Biochemist: The site on this Sphingomonadales acyl-CoA thioesterase poses a mixed chemical problem. Its strands put arginines beside a glutamate and a tryptophan, and its loops add more charges of both signs. How should an antibody Fv meet such a surface?

The target: MADSFRMALNPAPEDIDENGHVNNIVYVKWLQDVATSHWAAIAPAEAQARYLWVISRQEIDYRAPSFAGETLQAETWAENPKGARFDRYTRITGPDGSLRVQAKTTWVIMDRELKRPARLRPELIALFLKS

The starting Fv: VH: EVQLVESGGGVVQPGGSLRLSCAASGFTVSNSSMHWVRQAPGKGLEWVSVIYANRVGPYYADSVKGRFSISRDDSKNSLYLQMNSLRTEDTALYYCAKTEALYIPTQKSTSFAMGVWGQGTTVTVSS VL: QSVLTQPPSASGTPGQRVTISCSGSSSNIIAIFINWYQQLPGTAPKLLIYSNDYRPSGVPDRFSGSKSGTSASLAISGLQSEDEADYYCAALGDDNKWVFGGGTKLTVL

In silico complex, binder last:
């Protein structure tokens, strides 16, 4: 079972476009921030020192706008490990419970020292599953 | 105490119109996400419509889109469902429901669910 | 299109543990967190479980929820005659619309 990670997102004034909405590029940044925060929260220091993650594909659905002054909540989890790849799902919801953005990001785990994709061993997979 | 009381149900012929009301007490309707959910006799729950608090939506089930309109009136603290072009399959008990923000202890965060319900008002569409 | 599938019925005897499943399409269930509702005869639905496995205040701990992959489950341990009711799973879909499962009628034998 996937173990989810939650994080608050607060639009800054510079994140708001001419239409009064959070700019779409800001969500791209937030999706990366949420993913890196999740890894930082669950991975032991050795794993963080040995591995890094790179994106191979990202699919983003913009379902409703977000506005200045809202506190949004991101929820993210990982599933479907395959070789060096892990699928990450993220939902960003508003304070009213509505879905603002949803994304699927395919991440590839890399060995920092060997400079190549690493195999997702069971102990690495277990970091993302309910413990 | 948070309460929802539906009214405005009745008997109407196919093609007719009806307006349902939901009077809210104990909270401000404009600050909440509000729903209509219906249940045909002997059948399960069918979500009908939502109006979210933050300029998002409204949204409708495909079965009612184009015929039903959800709205709210802040001065009366009430939610409405305008039902037009009614069909026999719209016959149901119609519930009003409020989204509640619910604490997730393990992550000090919030989830959402329809946590407060009225007792419903009956709509019968028959010739 | 979001669809949540439940068995139409379930049964057990007092004291038993019963589970009710809820499954969706991969796009639906991957993106959602399941709520569970109990509907006693002649009454409005009552929230029983939220966010897959949390109980609101006042719900007995013999009710529990879980989710694994594309499937969610409601479990009732120590089954009692007053648990005879209809049970619905529900979720917010990826289109900001909500969906209920078809419901499961639980009979206590």
């Amino acid at each position: 079972m996937a173990d989810s990670f939650r994080m608050a997102l607060n639009p800054a004034p510079e994140d708001i476009d001419e239409n009064g909405h959070v700019n779409n590029i800001v969500y791209v940044k937030w999706l990366q921030d949420v993913a890196t925060s999740h890894w930082a929260a669950i991975a032991p220091a050795e794993a963080q020192a040995r591995y890094l993650w790179v994106i191979s594909r990202q699919e983003i659905d913009y379902r409703a706008p977000s506005f200045a002054g809202e506190t949004l909540q991101a929820e993210t989890w990982a599933e479907n490990p395959k070789g060096a790849r892990f699928d990450r799902y993220t939902r960003i919801t508003g304070p009213d419970g509505s879905l603002r953005v949803q994304a699927k990001t395919t991440w590839v785990i890399m060995d920092r020292e060997l400079k190549r994709p690493a195999r997702l061993r069971p102990e690495l997979i277990a970091l993302f599953l309910k413990s | 105490e948070v309460q929802l009381v539906e009214s405005g149900g009745g008997v109407v012929q196919p093609g007719g119109s009806l307006r349902l009301s939901c009077a809210a007490s104990g909270f401000t309707v404009s600050n909440s996400s509000m729903h209509w959910v219906r249940q045909a006799p002997g059948k399960g729950l069918e979500w009908v419509s939502v109006i979210y608090a933050n300029r998002v939506g409204p949204y409708y089930a495909d079965s009612v889109k184009g015929r039903f309109s959800i709205s709210r009136d802040d001065s009366k603290n009430s939610l409405y469902l305008q039902m037009n072009s009614l069909r026999t399959e719209d016959t149901a008990l119609y519930y009003c429901a409020k989204t509640e923000a619910l604490y997730i202890p393990t992550q000090k965060s919030t989830s959402f669910a329809m946590g407060v319900w009225g007792q419903g008002t009956t709509v019968t569409v028959s010739s | 299109q979001s669809v949540l599938t439940q068995p139409p019925s379930a049964s057990g005897t007092p004291g038993q543990r019963v589970t009710i499943s809820c499954s969706g399409s991969s796009s639906n269930i991957i993106a959602i967190f399941i709520n569970w509702y109990q509907q006693l005869p002649g009454t409005a639905p009552k929230l029983l479980i939220y966010s897959n496995d949390y109980r609101p205040s006042g719900v007995p701990d013999r009710f529990s929820g879980s989710k694994s992959g594309t499937s969610a489950s409601l479990a009732i341990s120590g089954l009692q005659s007053e648990d005879e009711a209809d049970y619905y799973c529900a979720a917010l879909g990826d289109d900001n619309k909500w969906v209920f499962g078809g419901g499961t009628k639980l009979t206590v034998l």

Structural biologist: We can take it round by round, comparing each variant with the template, meaning the best design so far. All the structures and outcomes are computed, and none is measured. HC and LC mark the antibody's heavy and light chains, each numbered sequentially.

Biochemist: We begin with HC S109T + LC D94S. HC S109 rests against target R6, while LC D94 holds target R63 through a salt bridge and a backbone hydrogen bond. Is the variant predicted to bind more strongly?

Structural biologist: No, it appears to bind far more weakly. HC T109 touches target R6 and Q73, but LC S94 keeps only the backbone bond. Losing the charge pair is a plausible cause, though hydrogen bonds to the backbone of target R6 and to W77 also disappear, and either substitution could contribute.

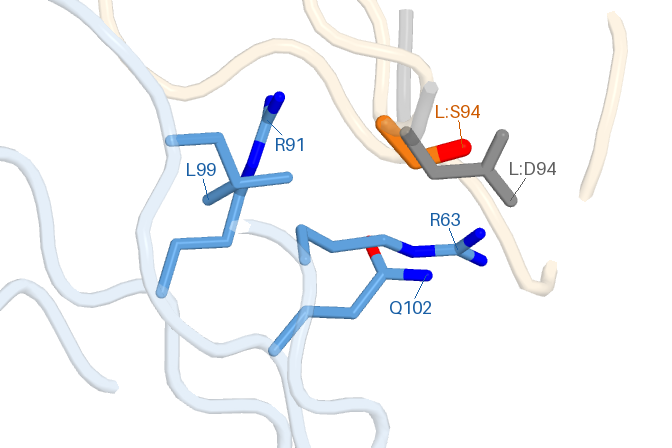
LC D94S beside target R63, R91, L99 and Q102, with the old side chain gray, the new one orange and the target blue, as in all the close-ups. Dashes in these pictures mark polar contacts in a single prediction; a bond that most other predictions lack is treated as absent in the text.

Biochemist: Next is LC I30K + A31E. Their backbones hydrogen-bond to target W77 and R91 respectively, and LC I30 also lies against target Y89. In which direction does the pair push predicted binding?

Structural biologist: Downward. LC K30 only grazes target Y89 and R91, and LC E31 finds no stable partner. Two charged side chains may unsettle this loop without earning a salt bridge in return.

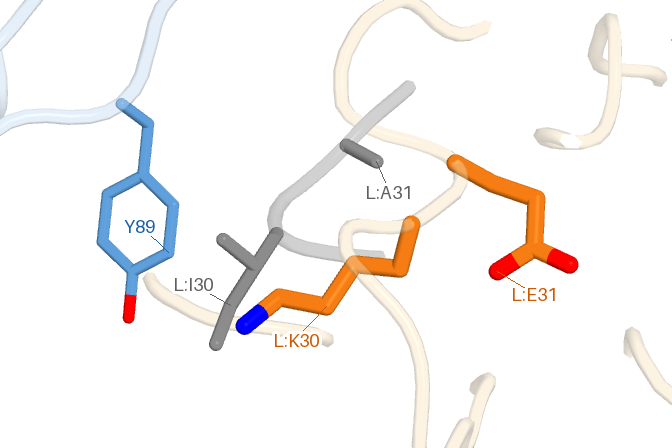
LC I30K + A31E near target Y89, with the old binder laid onto the new pose.

Biochemist: Take HC Q107K + LC L92Y. HC Q107 lies along target F5 and R6 and hydrogen-bonds to the backbone of S4 and R6. The LC L92 backbone bonds to target R91. Predicted gain, loss or no change?

Structural biologist: A large loss, with no reliable placement of the antibody. Lysine could repel target R6, or tyrosine could crowd its surroundings, but there are no trustworthy contacts to tell us.

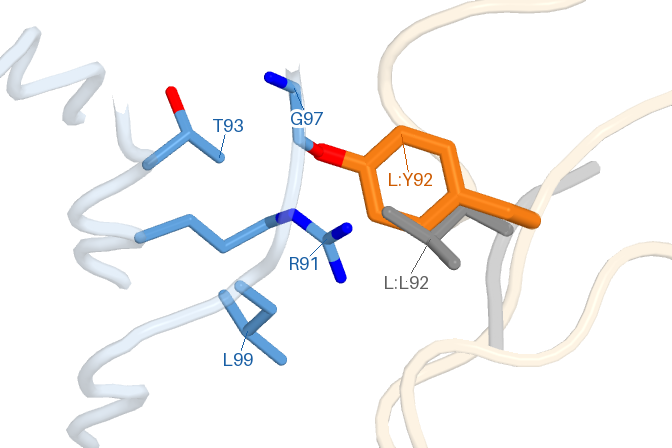
LC L92Y with target R91, T93, G97 and L99.

Biochemist: LC F33 sits against target E75 and W77. Is LC F33H predicted to bind more strongly?

Structural biologist: Yes, it appears to, and it becomes the template. Histidine gives up the W77 contact but stays against target E75 and hydrogen-bonds to it. A ring that can donate a hydrogen bond probably suits a carboxylate better than a plain hydrocarbon ring does. Nearby, HC S109 gains a bond to target R6, while HC Q107 loses its bonds to the target backbone.

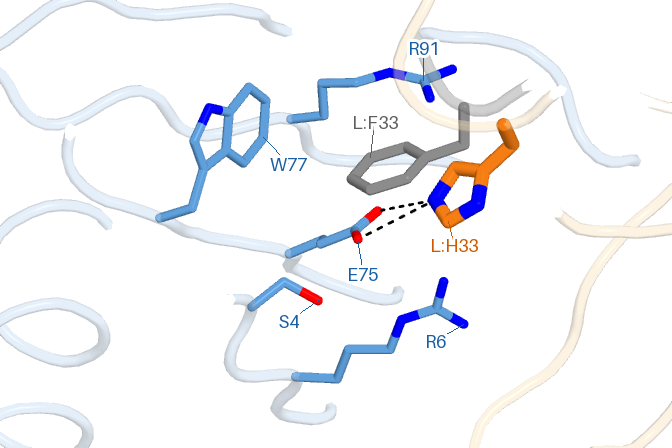
LC F33H among target S4, R6, E75, W77 and R91.

Biochemist: Now HC Y52R + T110H. HC Y52 leans on target D96 and S98, and the HC T110 backbone bonds to target Q73. Which way does predicted binding move?

Structural biologist: Sharply downward, and the complex no longer has a dependable pose. Arginine near an aspartate sounds attractive, but it may be a poor replacement for the ring's packing. The histidine could equally be responsible.

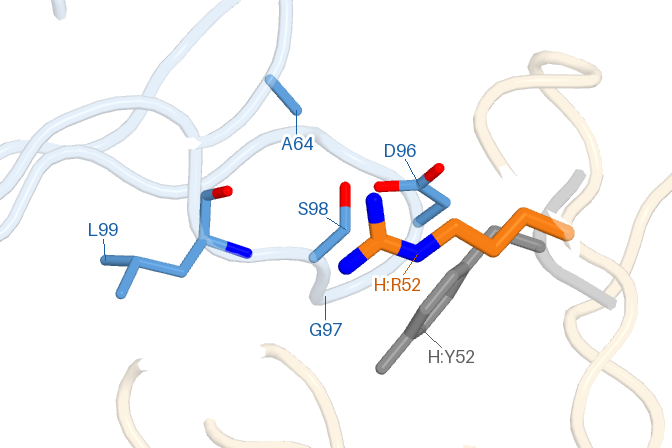
HC Y52R near target D96, G97 and S98, with the variant laid onto the earlier design's pose.

Biochemist: What about HC S109Y + LC A31I? HC S109 touches and hydrogen-bonds to target R6, and LC A31 has no persistent contact in this template. Gain, loss or no change in the prediction?

Structural biologist: Gain, so both substitutions enter the template. HC Y109 spreads across target R6, Q73 and E75, while LC I31 still has no steady partner. A broad ring covering those long side chains is the likelier explanation, though this round alone cannot separate the two.

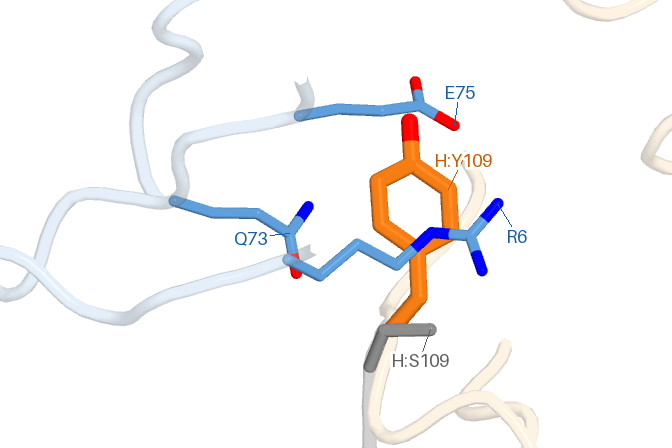
HC S109Y with target R6, Q73 and E75.

Biochemist: HC F112 lies on the target loop at P95, D96 and G97. Is HC F112D expected to bind more strongly?

Structural biologist: No, far more weakly, and the antibody cannot be placed with confidence. Proline and glycine offer a surface that a flat ring covers well. Aspartate presumably gives up that cover and brings negative charge toward target D96.

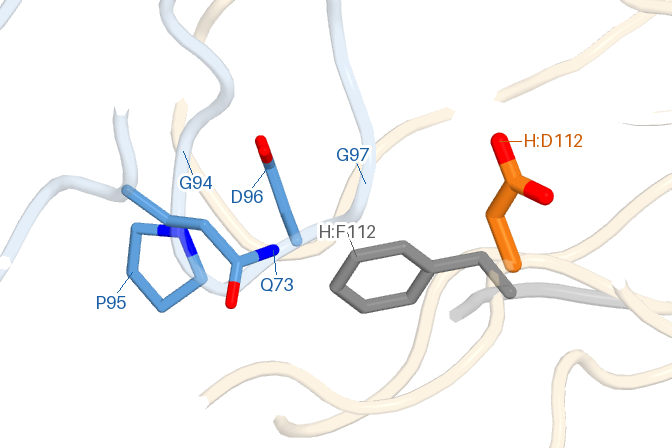
HC F112D near target P95, D96 and G97, with the variant laid onto the earlier design's pose.

Biochemist: HC S33 hydrogen-bonds to the backbone of target D96. Where does HC S33Y push predicted binding?

Structural biologist: Downward. Tyrosine touches target D96 but loses the hydrogen bond. HC N54 also lets go of target E70, and HC V56 of target S98. The position seems to suit a small hydroxyl close to the backbone, and the bulkier ring may displace its neighbors.

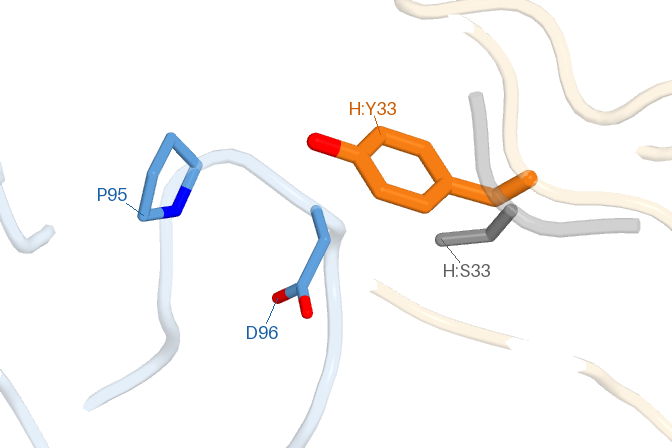
HC S33Y beside target P95 and D96.

Biochemist: Consider HC Y109Q + LC N96Q. HC Y109 covers target R6, Q73 and E75. LC N96 touches target S98 and L99 and bonds to the L99 backbone. Is that a computed gain, loss or no change?

Structural biologist: A large loss. HC Q109 still touches target R6 and even hydrogen-bonds to Q73, but no longer reaches E75. LC Q96 keeps its hydrogen bond and trades target S98 for R63. Losing the ring may matter, although these modest contact changes hardly explain so large a drop.

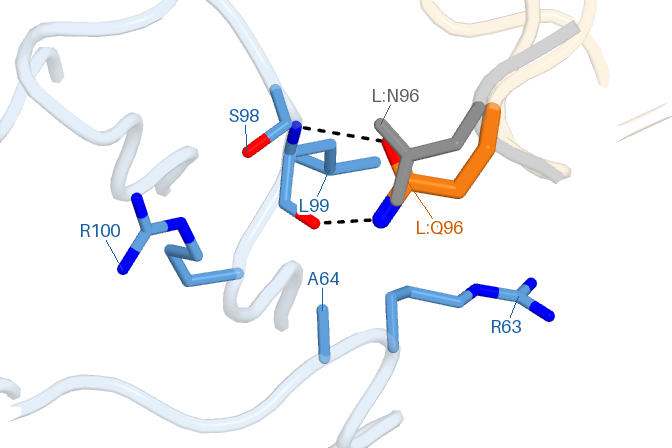
LC N96Q with target R63, A64, S98, L99 and R100.

Biochemist: Then HC F112D + LC N52P. HC F112 covers target P95 through G97, and LC N52 just brushes target M1. Is this variant predicted to bind more strongly?

Structural biologist: No, it appears far weaker, with no credible pose. HC F112D did the same alone, so we learn little about the proline except that it offers no rescue.

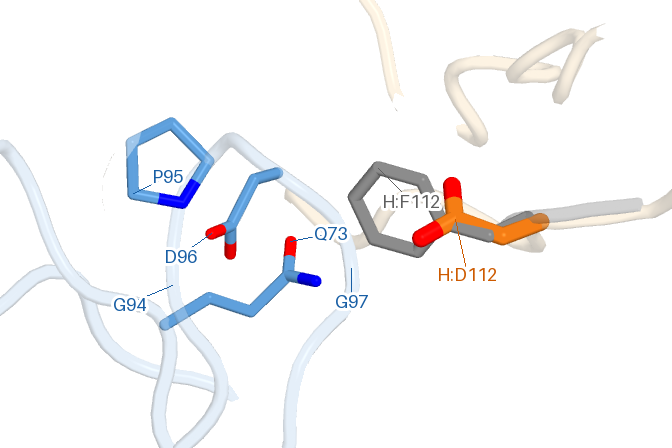
HC F112D near target G94, P95, D96 and G97, with the variant laid onto the earlier design's pose.

Biochemist: Next, HC N54S + LC I32V. HC N54 hydrogen-bonds to target E70, touches target D96 and bonds to it through its own backbone. LC I32 rests on target W77. In which direction does predicted binding go?

Structural biologist: Upward, and the template takes both. HC S54 gives up target E70 but keeps the backbone bond, adds a side-chain bond to D96 and touches F67. LC V32 contacts target W77 and R91. The shorter side chains may fit more snugly, though neither can claim the credit alone.

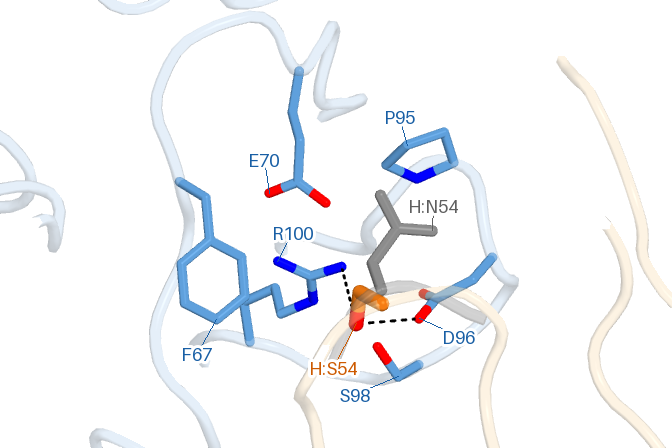
HC N54S with target F67, E70, D96 and S98.

Biochemist: HC Y59 makes only glancing contact with target R63 and A64. Predicted gain, loss or no change from HC Y59L?

Structural biologist: Loss. Leucine has no lasting target contact. HC S54 also loses its backbone bond to target D96, and HC V56 comes away from target S98 and R100. The tyrosine may therefore help by supporting its own loop.

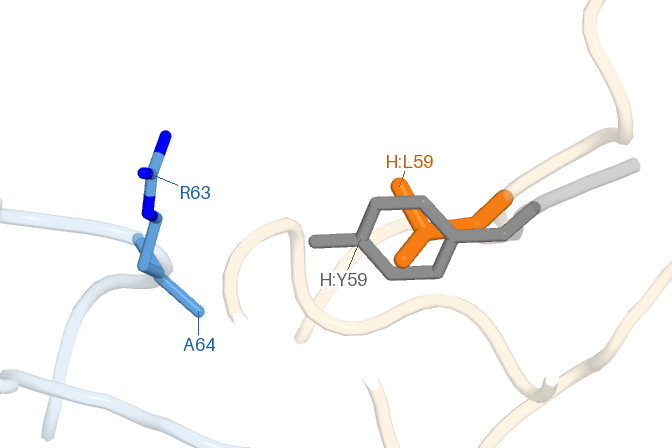
HC Y59L near target R63 and A64.

Biochemist: In HC Y52F + LC V32A, the tyrosine lies against target D96 and S98, and the valine against target W77 and R91. Is the variant predicted to bind more strongly?

Structural biologist: No, it appears comparable, so the template stands. HC F52 keeps both contacts, suggesting that the hydroxyl is dispensable. LC A32 scarcely reaches its partners, but LC I29 now meets target W77 and Y89, which may compensate.

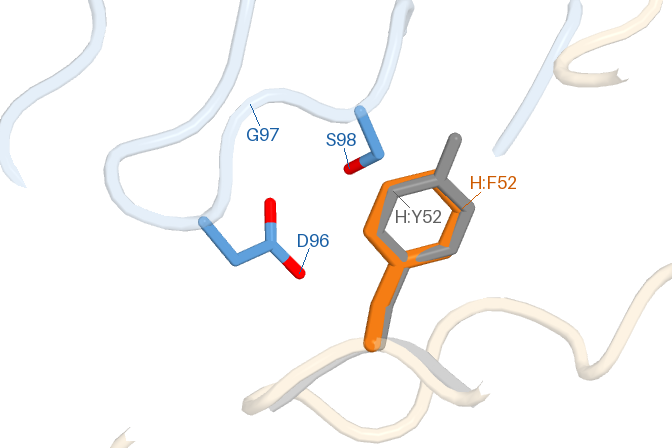
HC Y52F beside target D96, G97 and S98.

Biochemist: Now HC R55G + Q107E. HC R55 leans on target F67, and HC Q107 touches and hydrogen-bonds to target R6. Which way does this push predicted binding?

Structural biologist: Nowhere; it stays about level, and the template is unchanged. HC E107 forms a salt bridge with target R6, while HC G55 loses the F67 contact. A benefit and a cost may cancel, or both may be small.

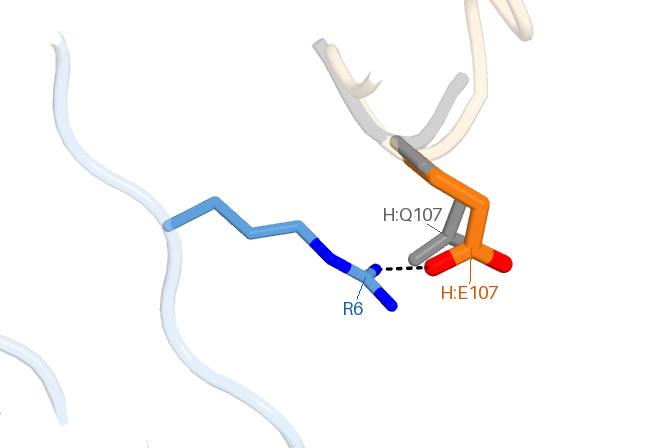
HC Q107E with target R6.

Biochemist: Take HC Y109R + LC D94P. HC Y109 now covers target R6 and Q73. LC D94 has its salt bridge and backbone bond to target R63, plus a hydrogen bond to Q102. Gain, loss or no change, as modelled?

Structural biologist: A large loss. HC R109 puts positive charge against target R6, and LC P94 retains only the backbone bond. Repulsion and the missing salt bridge could each hurt. Both variants lacking LC D94 fare badly, but both also alter HC 109.

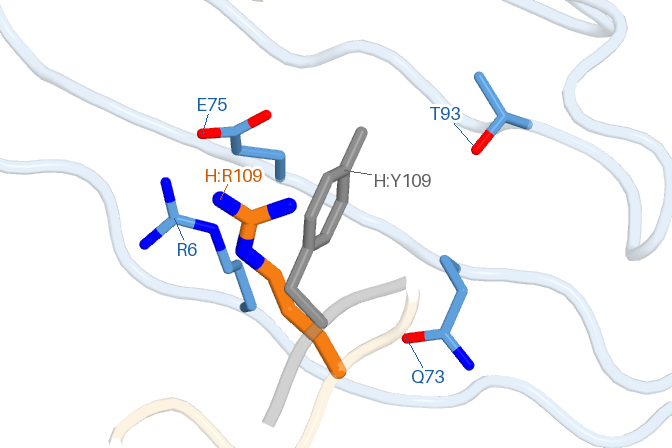
HC Y109R with target R6, Q73, E75 and T93.

Biochemist: LC H33 touches and hydrogen-bonds to target E75. Is LC H33D predicted to bind more strongly?

Structural biologist: No, it appears to bind more weakly. The hydrogen bond is gone, and two carboxylates now sit close together. Along with the phenylalanine result, this suggests that target E75 prefers a donor over either a nonpolar ring or another acid.

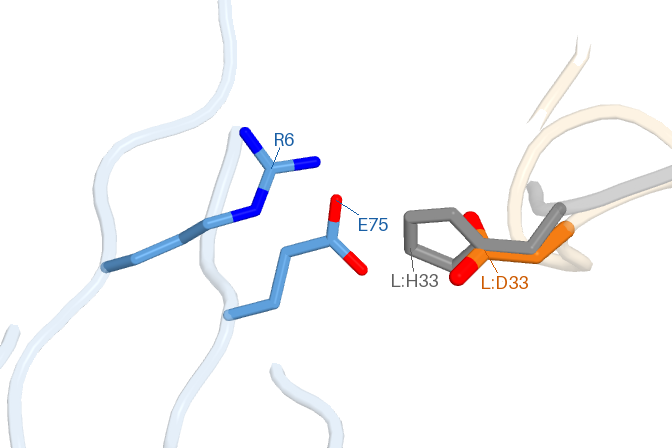
LC H33D near target R6 and E75.

Biochemist: HC Y109S restores the original serine where the ring covers target R6 and Q73. In which direction does predicted binding shift?

Structural biologist: Downward. Serine touches only target R6. Because this substitution comes alone, it shows that the tyrosine itself contributes in the predictions, probably by covering more of the strand surface.

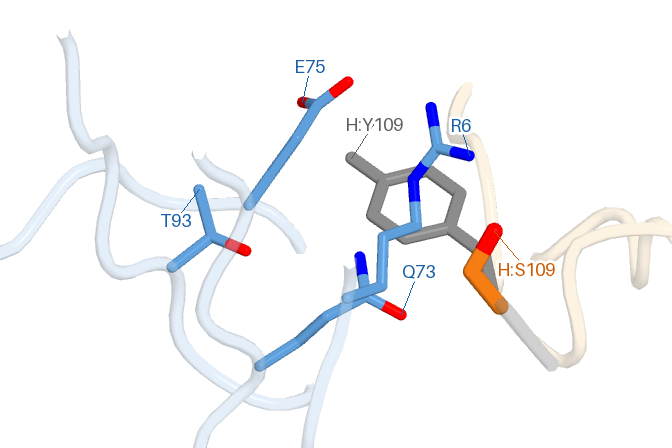
HC Y109S with target R6, Q73, E75 and T93.

Biochemist: Which design comes out best overall?

Structural biologist: The one carrying HC N54S + S109Y and LC A31I + I32V + F33H. Its interface is modelled with confidence, and it is predicted to bind far better than the starting Fv.

Its sequence: VH: EVQLVESGGGVVQPGGSLRLSCAASGFTVSNSSMHWVRQAPGKGLEWVSVIYASRVGPYYADSVKGRFSISRDDSKNSLYLQMNSLRTEDTALYYCAKTEALYIPTQKYTSFAMGVWGQGTTVTVSS VL: QSVLTQPPSASGTPGQRVTISCSGSSSNIIIVHINWYQQLPGTAPKLLIYSNDYRPSGVPDRFSGSKSGTSASLAISGLQSEDEADYYCAALGDDNKWVFGGGTKLTVL

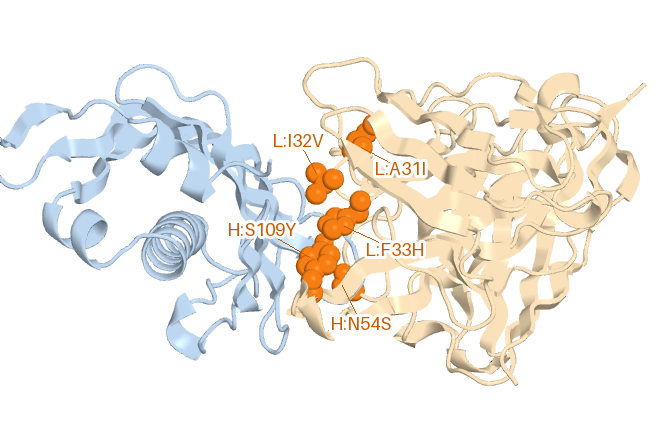
The whole final complex, with the target pale blue, the binder pale orange and the side chains that differ from the start as orange spheres.

Biochemist: So what does this target want from a binder?

Structural biologist: The predictions favor aromatic cover and well-placed hydrogen bonds. On the strands, that means tyrosine at HC 109 over target R6 and Q73, and histidine at LC 33 for target E75. Around the loop holding target D96, it means phenylalanine at HC 112 and a small hydroxyl at HC 33, with tyrosine kept at HC 59, apparently as support.

The evidence from paired substitutions is less certain. It favors tyrosine or phenylalanine at HC 52, serine at HC 54, glutamine or glutamate at HC 107, a small aliphatic side chain at LC 32, and aspartate at LC 94 facing target R63.

The predictions argue against acids at LC 33 and HC 112, bulk at HC 33 and, more tentatively, positive charge beside target R6 or a charged pair at LC 30 and 31.